# Mutating a minibinder against a TrpR-like protein

The starting design was an 89-residue minibinder that laid its second and third helices against a TrpR-like protein from Oscillospiraceae.

Target sequence: MNKKDFKNRNDDLFNAVLKLETAEEAKAFFEDLCTWTELEAISQRYQIAVSLSRGLNYNEILEQIGTSSATISRVNRSLKNGAGGYEIVLSRLADK

Starting binder: SKEEIRRRLRRLAELAIEEADDDAYDELMGVAVDILIEAGKNGDLAEYMRRLDELVEAFNEADAAGDPEERARYIREIYDLALEALDAQ

Computed backbone of the complex, before any changes:
């Protein structure tokens, strides 16, 4: 599998995600798509991004979330200098 | 052992700087935070976290600016902070 084929497959996934209309639908789709471990990891990364956006430090996050400092660092880099995906979602949720 | 931890910190810092290895940076942060939390049990954890937060912010600014010399400087300072805390134990 080359990079172009992999990229095209990813676009199909993201377009499928856009068909989800409720939290219940999103939960069902991701539960079918992911193993328990994968979904837990994705959920933890999102929780870390929320905590960082609120100004929590690494120790505070470790106390609240069963994660590693290396994972917090990876999420922080993505939040500060990544693709902008966290900011898109977080800004829209803050507008509610 | 402390000596093994020192060698791991040095190797991770070198990889993060010389190869611009983001995974090595994240692992360096993992080891550094663990050391600071342990040192903070008999010291000033809040001050360690404040110092770390300043360095991480500076790293992120240098990284976003595409400034490899400043990026490397702050990786070295995180490394030095971890060594300081390790030696205080």
């Amino acid at each position: 599998m080359n990079k172009k084929d992999f990229k095209n497959r990813n676009d199909d996934l993201f377009n499928a995600v856009l068909k989800l209309e409720t939290a219940e639908e999103a939960k069902a789709f991701f539960e079918d798509l992911c193993t328990w471990t994968e979904l837990e990891a994705i959920s933890q990364r999102y929780q870390i991004a929320v905590s960082l956006s609120r100004g929590l430090n690494y120790n505070e996050i470790l106390e609240q979330i069963g994660t590693s400092s290396a994972t917090i660092s990876r999420v922080n880099r993505s939040l500060k200098n990544g693709a902008g995906g966290y900011e898109i979602v977080l800004s829209r949720l803050a507008d509610k | 052992s402390k000596e093994e931890i020192r060698r791991r910190l040095r190797r991770l810092a070198e990889l993060a700087i010389e190869e611009a290895d983001d995974d090595a940076y994240d692992e360096l942060m993992g080891v550094a935070v663990d050391i600071l939390i342990e040192a903070g049990k008999n010291g000033d954890l809040a001050e360690y976290m404040r110092r770390l937060d300043e360095l991480v912010e500076a790293f992120n600014e240098a990284d976003a600016a595409g400034d490899p010399e400043e990026r490397a400087r702050y990786i070295r300072e995180i490394y030095d902070l971890a060594l300081e805390a390790l030696d205080a134990q």

On the binder's second helix, D22, Y25 and D26 gathered around target R77, while M29, V33 and I37 lay along target Y58, N59, S69 and S73. From the third helix, M49 met target N57 and N59, F59 met target R77, and N60 met target K80.

All structures here were predicted, and each mutation's effect came from comparing computed interfaces rather than from measurement.

## 1. D26Q

In simulations, the D26Q mutant was predicted to bind far less favorably than the starting design. Binder D26 had rested against target A70, S73 and R74, hydrogen-bonded to S73 and formed salt bridges with R74 and R77. Glutamine is longer and neutral, so it probably suited this basic patch poorly, but the mutant could not be placed reliably.

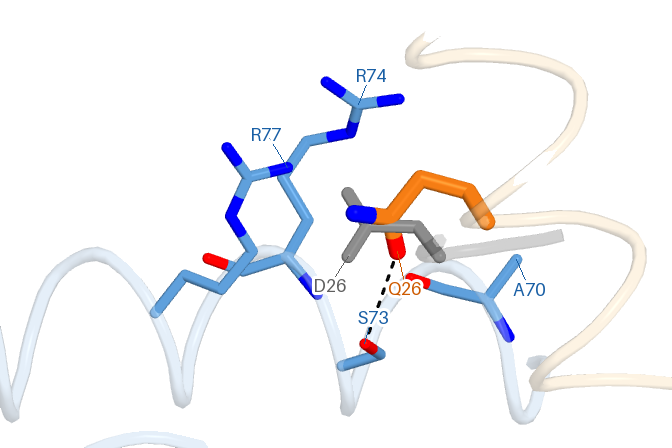
D26Q near target A70, S73, R74 and R77, with the old side chain gray, the new one orange and target residues blue. These views use one predicted model apiece and draw its polar contacts as dashes; the text follows the consensus of the predictions, so the two can differ.

## 2. Y25H

The Y25H mutant's predicted grip was looser than before. Binder Y25 had packed against target R77, whereas histidine only grazed S73 and R77. The smaller ring probably offered the arginine less surface to lie on.

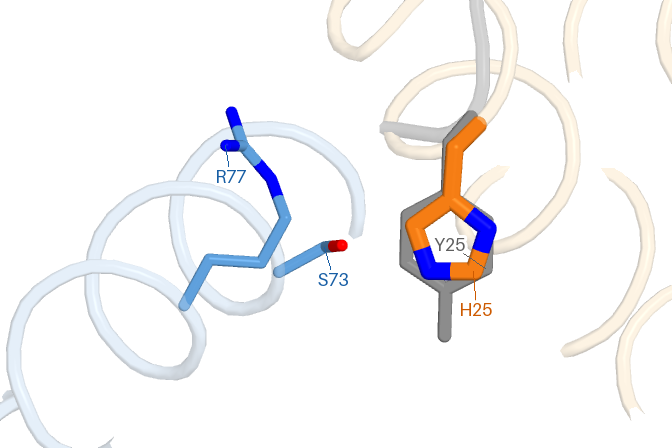
Y25H beside target S73 and R77.

## 3. A64Q

Introducing A64Q left predicted binding about the same. On the binder's third helix, glutamine turned a faint touch on target N81 into real packing, while binder D26 lost its salt bridge to target R74. The added contact brought no net benefit, and alanine stayed.

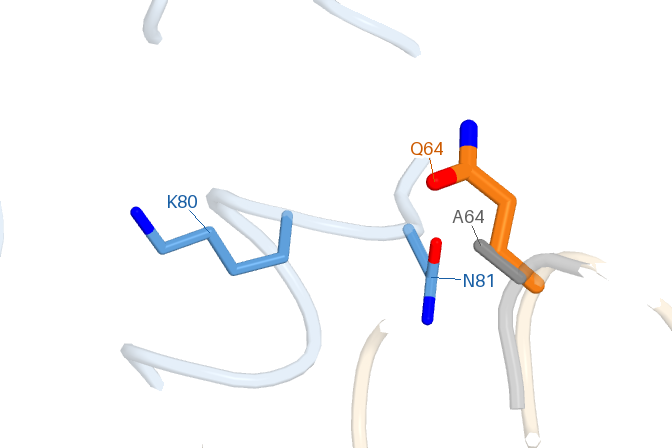
A64Q near target K80 and N81.

## 4. D53Q

The binder with D53Q was a stronger predicted hit and became the running best. Binder D53, on the third helix, had only brushed target N57, and glutamine made no lasting contact. Binder D26 also lost its salt bridge to target R74. These contacts did not explain the gain.

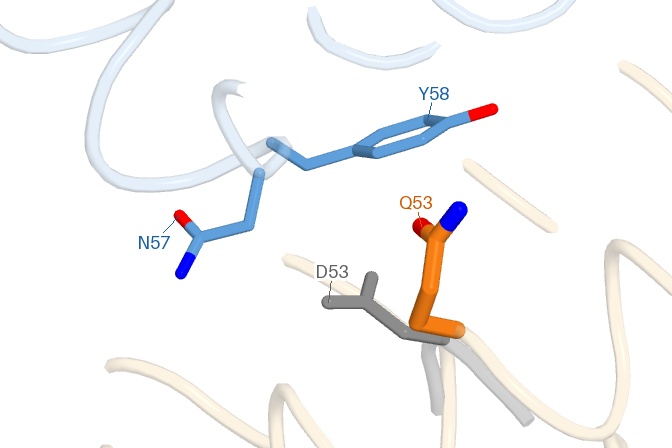
D53Q near target N57 and Y58.

## 5. D22F

For D22F, the computed binding call was essentially unchanged from the running best. Phenylalanine gave up binder D22's salt bridge to target R77 but still packed there, and binder F59 gained contact with the same arginine. Aromatic packing may have offset the lost charge pair. The mutation was not kept.

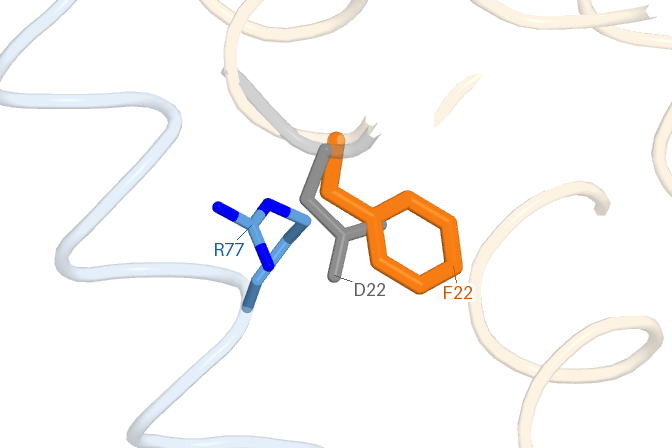
D22F beside target R77.

## 6. M49T

In the modelled complex, M49T bound much less favorably than the running best. Binder M49 had spanned target N57 and N59, but threonine reached only N57. A short, branched side chain apparently could not cover the same ground as a long, flexible one.

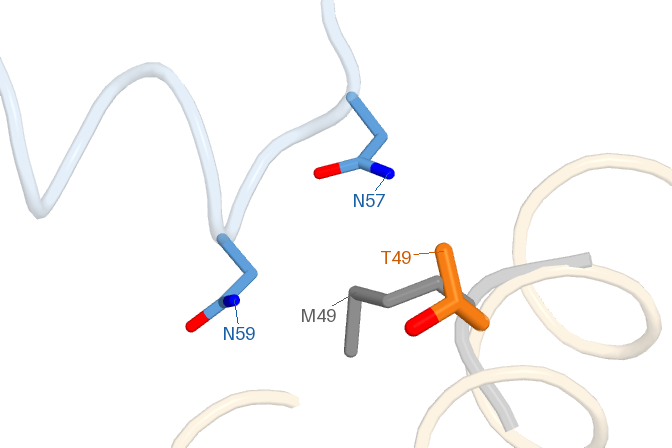
M49T beside target N57 and N59.

## 7. V33Q

With V33Q, the predicted grip loosened sharply. Binder V33 had sat against target Y58 and S69, and the mutant yielded no trustworthy arrangement. A longer, polar side chain plausibly fitted badly where a compact hydrocarbon had met the tyrosine ring.

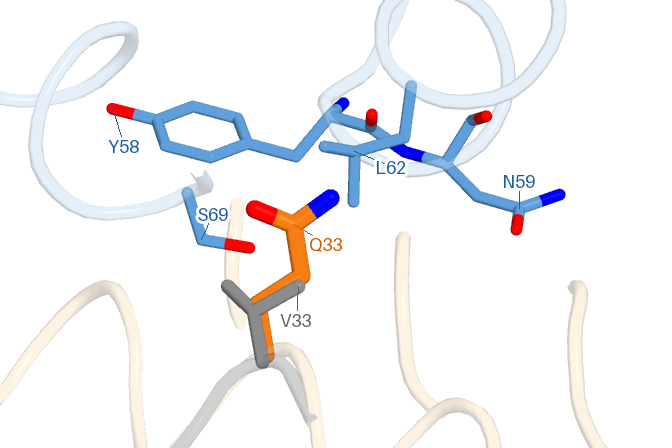
V33Q, overlaid on the earlier design's pose, with target Y58, N59, L62 and S69.

## 8. I37A

Once I37A was introduced, predicted binding weakened greatly. Binder I37 had packed against target N59, which alanine scarcely reached. Even a polar residue offers surface to pack on, and isoleucine's bulk seemed necessary to use it.

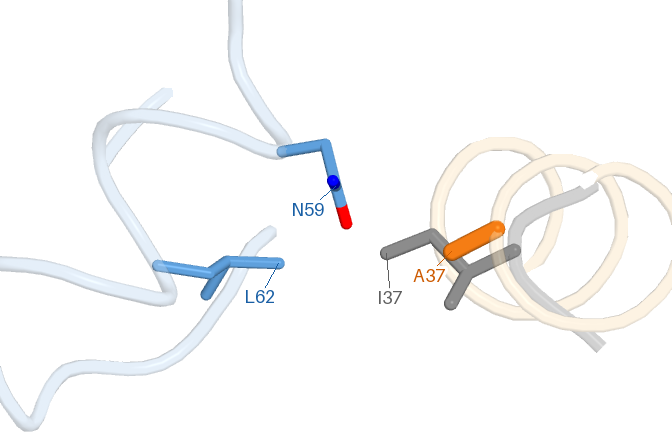
I37A near target N59 and L62.

## 9. L45H

The L45H binder was a far weaker predicted hit than the running best. Binder L45 had only skimmed target N59, whereas histidine packed on it and formed a hydrogen bond. However, binder M49 lost its contacts with both target N57 and N59. The new bond probably came at the expense of more valuable packing.

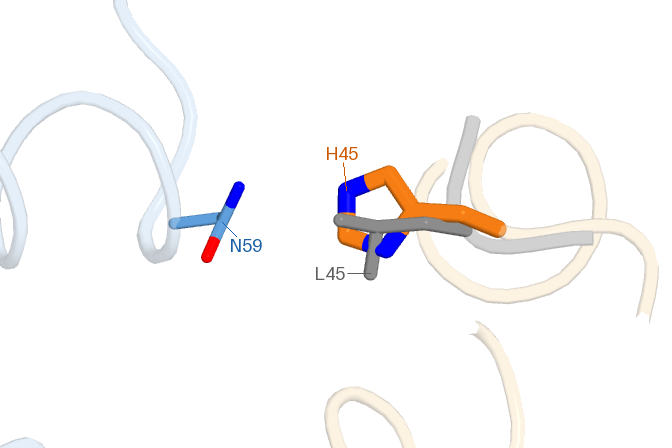
L45H beside target N59.

## 10. D26N

The computed call for D26N was much weaker binding. In the running best, binder D26 packed on target S73 and R74, hydrogen-bonded to S73 and paired with R77. Asparagine has nearly the same shape but no charge. No dependable pose emerged, yet the result suggested that the carboxylate itself mattered.

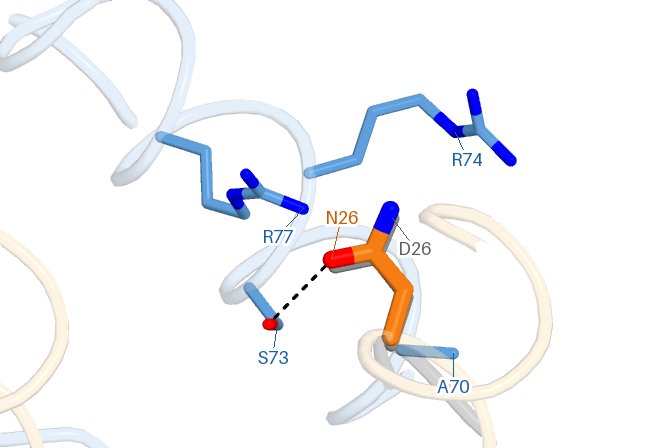
D26N near target A70, S73, R74 and R77.

## 11. D26I and E27R

The mutant combining D26I and E27R was predicted to bind less favorably than the running best. Isoleucine packed on target S73, R74 and R77 but lacked aspartate's hydrogen bond and salt bridge. Binder E27 had grazed target A70, and arginine found no stable partner.

Elsewhere, binder D23 paired with target R74, binder D34 hydrogen-bonded to target S69, and binder L45 packed on target N59. Binder D22 lost its packing on target R77, and binder N60 its backbone hydrogen bond to target N81. The new contacts may explain why the drop was milder than with D26Q or D26N, although the two mutations' effects could not be separated.

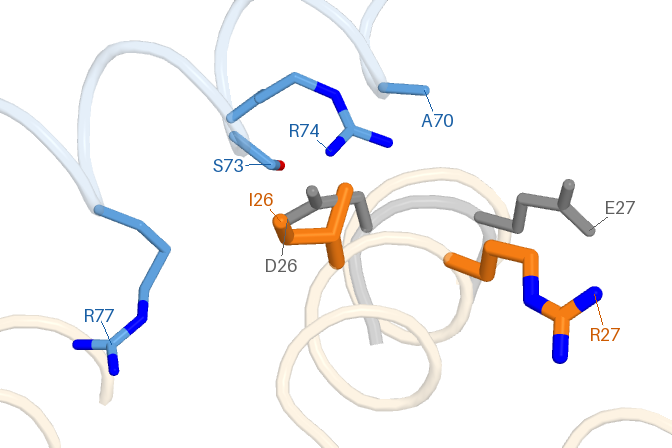
D26I and E27R near target A70, S73, R74 and R77.

## 12. D22F and N60W

Together, D22F and N60W tightened the predicted grip, and both entered the running best. Binder F22 again packed on target R77 without a salt bridge. Binder N60 had touched target K80 and made a backbone hydrogen bond to N81. Tryptophan lost that bond but spread across R77, K80 and N81.

Binder D23 took up a salt bridge to target R77, while binder Y25 lost its packing there. Binder D34 hydrogen-bonded to target S69, and binder L45 packed on target N59. Because D22F alone had changed little, the gain probably came from tryptophan, whose broad ring suits long arginine and lysine side chains, though it may have needed F22 alongside.

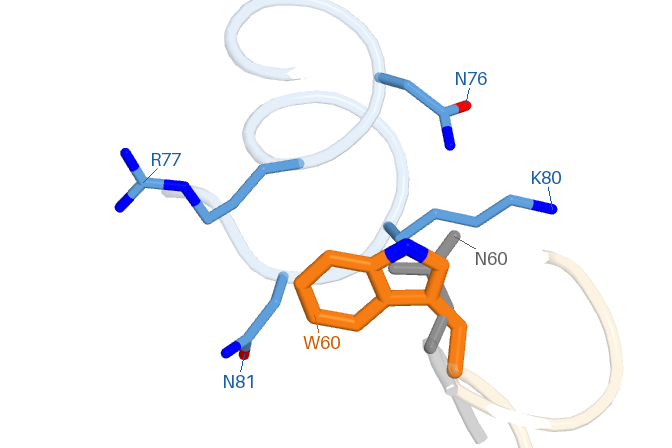
N60W near target N76, R77, K80 and N81.

## 13. M29V

Adding M29V improved predicted binding, and this mutant became the running best. Binder V29 packed on target Y58 and S73 just as methionine had, so the contacts offered no explanation. A shorter, more rigid side chain may simply have fitted the space better.

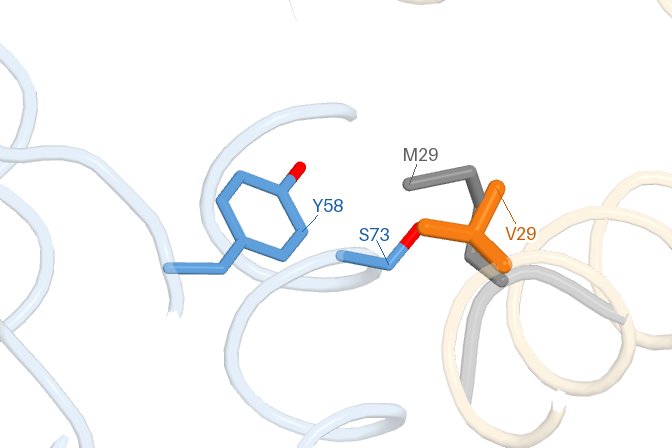
M29V beside target Y58 and S73.

## 14. V56I

The V56I binder was predicted to be a comparable hit to the running best. Binder V56 had lightly touched target Y58 and N76, and isoleucine's extra carbon let it pack on Y58. This brought no clear advantage, so valine remained.

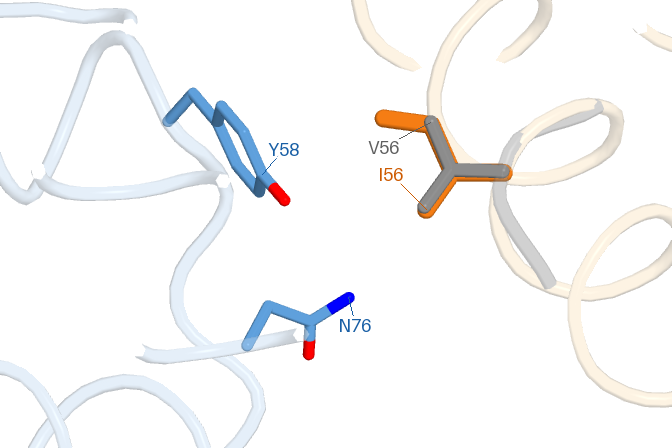
V56I near target Y58 and N76.

## 15. F22L and V29I

For F22L with V29I, the computed call was roughly unchanged. Binder L22 still packed on target R77, and binder I29 on target Y58 and S73. As a pair, these similar hydrophobic residues seemed to fill the same roles, and neither was carried forward.

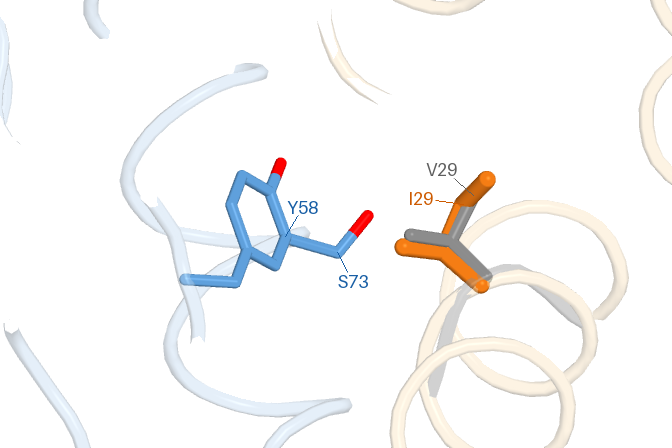
V29I beside target Y58 and S73.

## 16. I35V

In the modelled complex, I35V bound about as favorably as the running best. Neither side chain at this position on the binder's second helix made sustained contact with the target, so trimming one carbon probably had little to disturb. Isoleucine was retained.

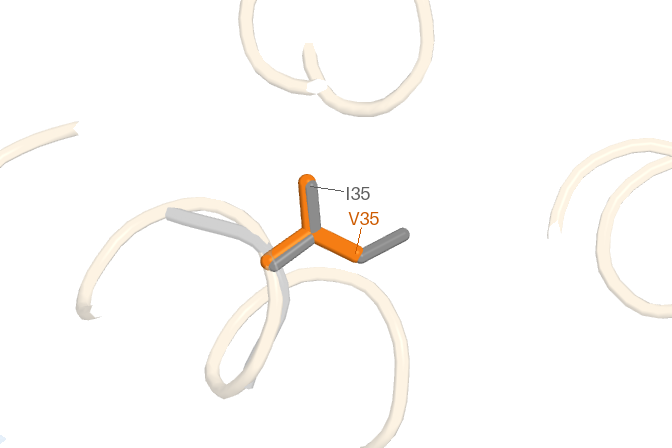
I35V, with no target residue close enough to be drawn.

## 17. G30D and M49Q

The mutant carrying G30D and M49Q had a far looser predicted grip. Binder G30 had lain just within reach of target S69 and A70, and binder M49 had packed on target N57 and N59. Aspartate may have crowded a narrow gap, or glutamine may have been too polar to replace methionine. The mutant had no reliable pose, and neither change could be singled out.

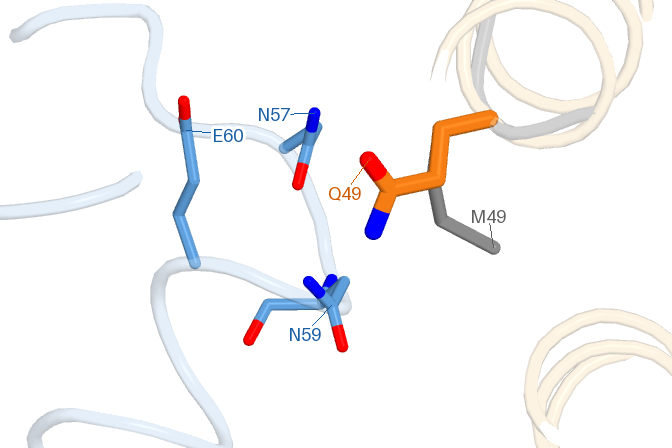
M49Q, overlaid on the earlier design's pose, with target N57, N59 and E60.

## The resulting design

The best design overall was mutant 13, carrying D22F, M29V, D53Q and N60W. It was predicted to bind far better than the start, with a confidently modelled interface. In it, binder Q53 packed on target N57 and Y58, and binder D63 hydrogen-bonded to target N81.

Final binder: SKEEIRRRLRRLAELAIEEADFDAYDELVGVAVDILIEAGKNGDLAEYMRRLQELVEAFWEADAAGDPEERARYIREIYDLALEALDAQ

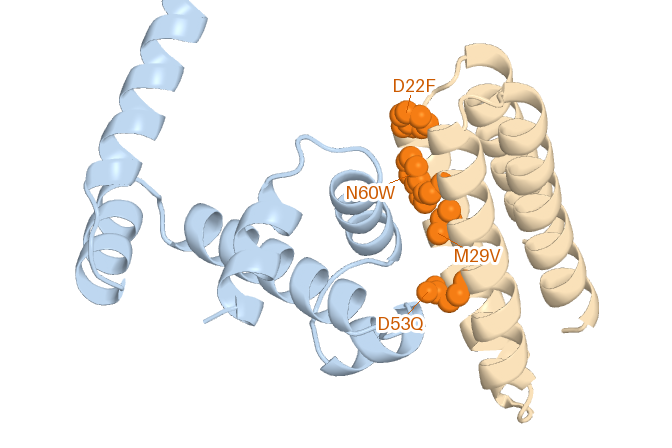
The final complex, with the target pale blue, the binder pale orange and side chains that differ from the start as orange spheres.

## What this target wants

Around target S73, R74 and R77, the predictions favored aspartate at binder position 26, and every mutant that replaced it lost ground. They also favored a broad ring at binder 60, with tryptophan covering target R77, K80 and N81. Binder 22 tolerated acidic or hydrophobic side chains, and tyrosine beat histidine at 25. Binder D23 and D34 added polar links to target R77 and S69, though neither was tested directly.

Near target Y58, the predictions favored compact hydrophobic residues: valine at binder 33, and valine or perhaps isoleucine at 29. Around target N57 and N59, they favored the reach of binder I37 and M49, with neutral glutamine over aspartate at 53.

The changes to avoid, by these predictions, were removing the charge at binder 26, shortening 37 or 49, putting glutamine at 33 or histidine at 45, and combining G30D with M49Q. An added contact was not enough in itself, especially when established packing was lost with it.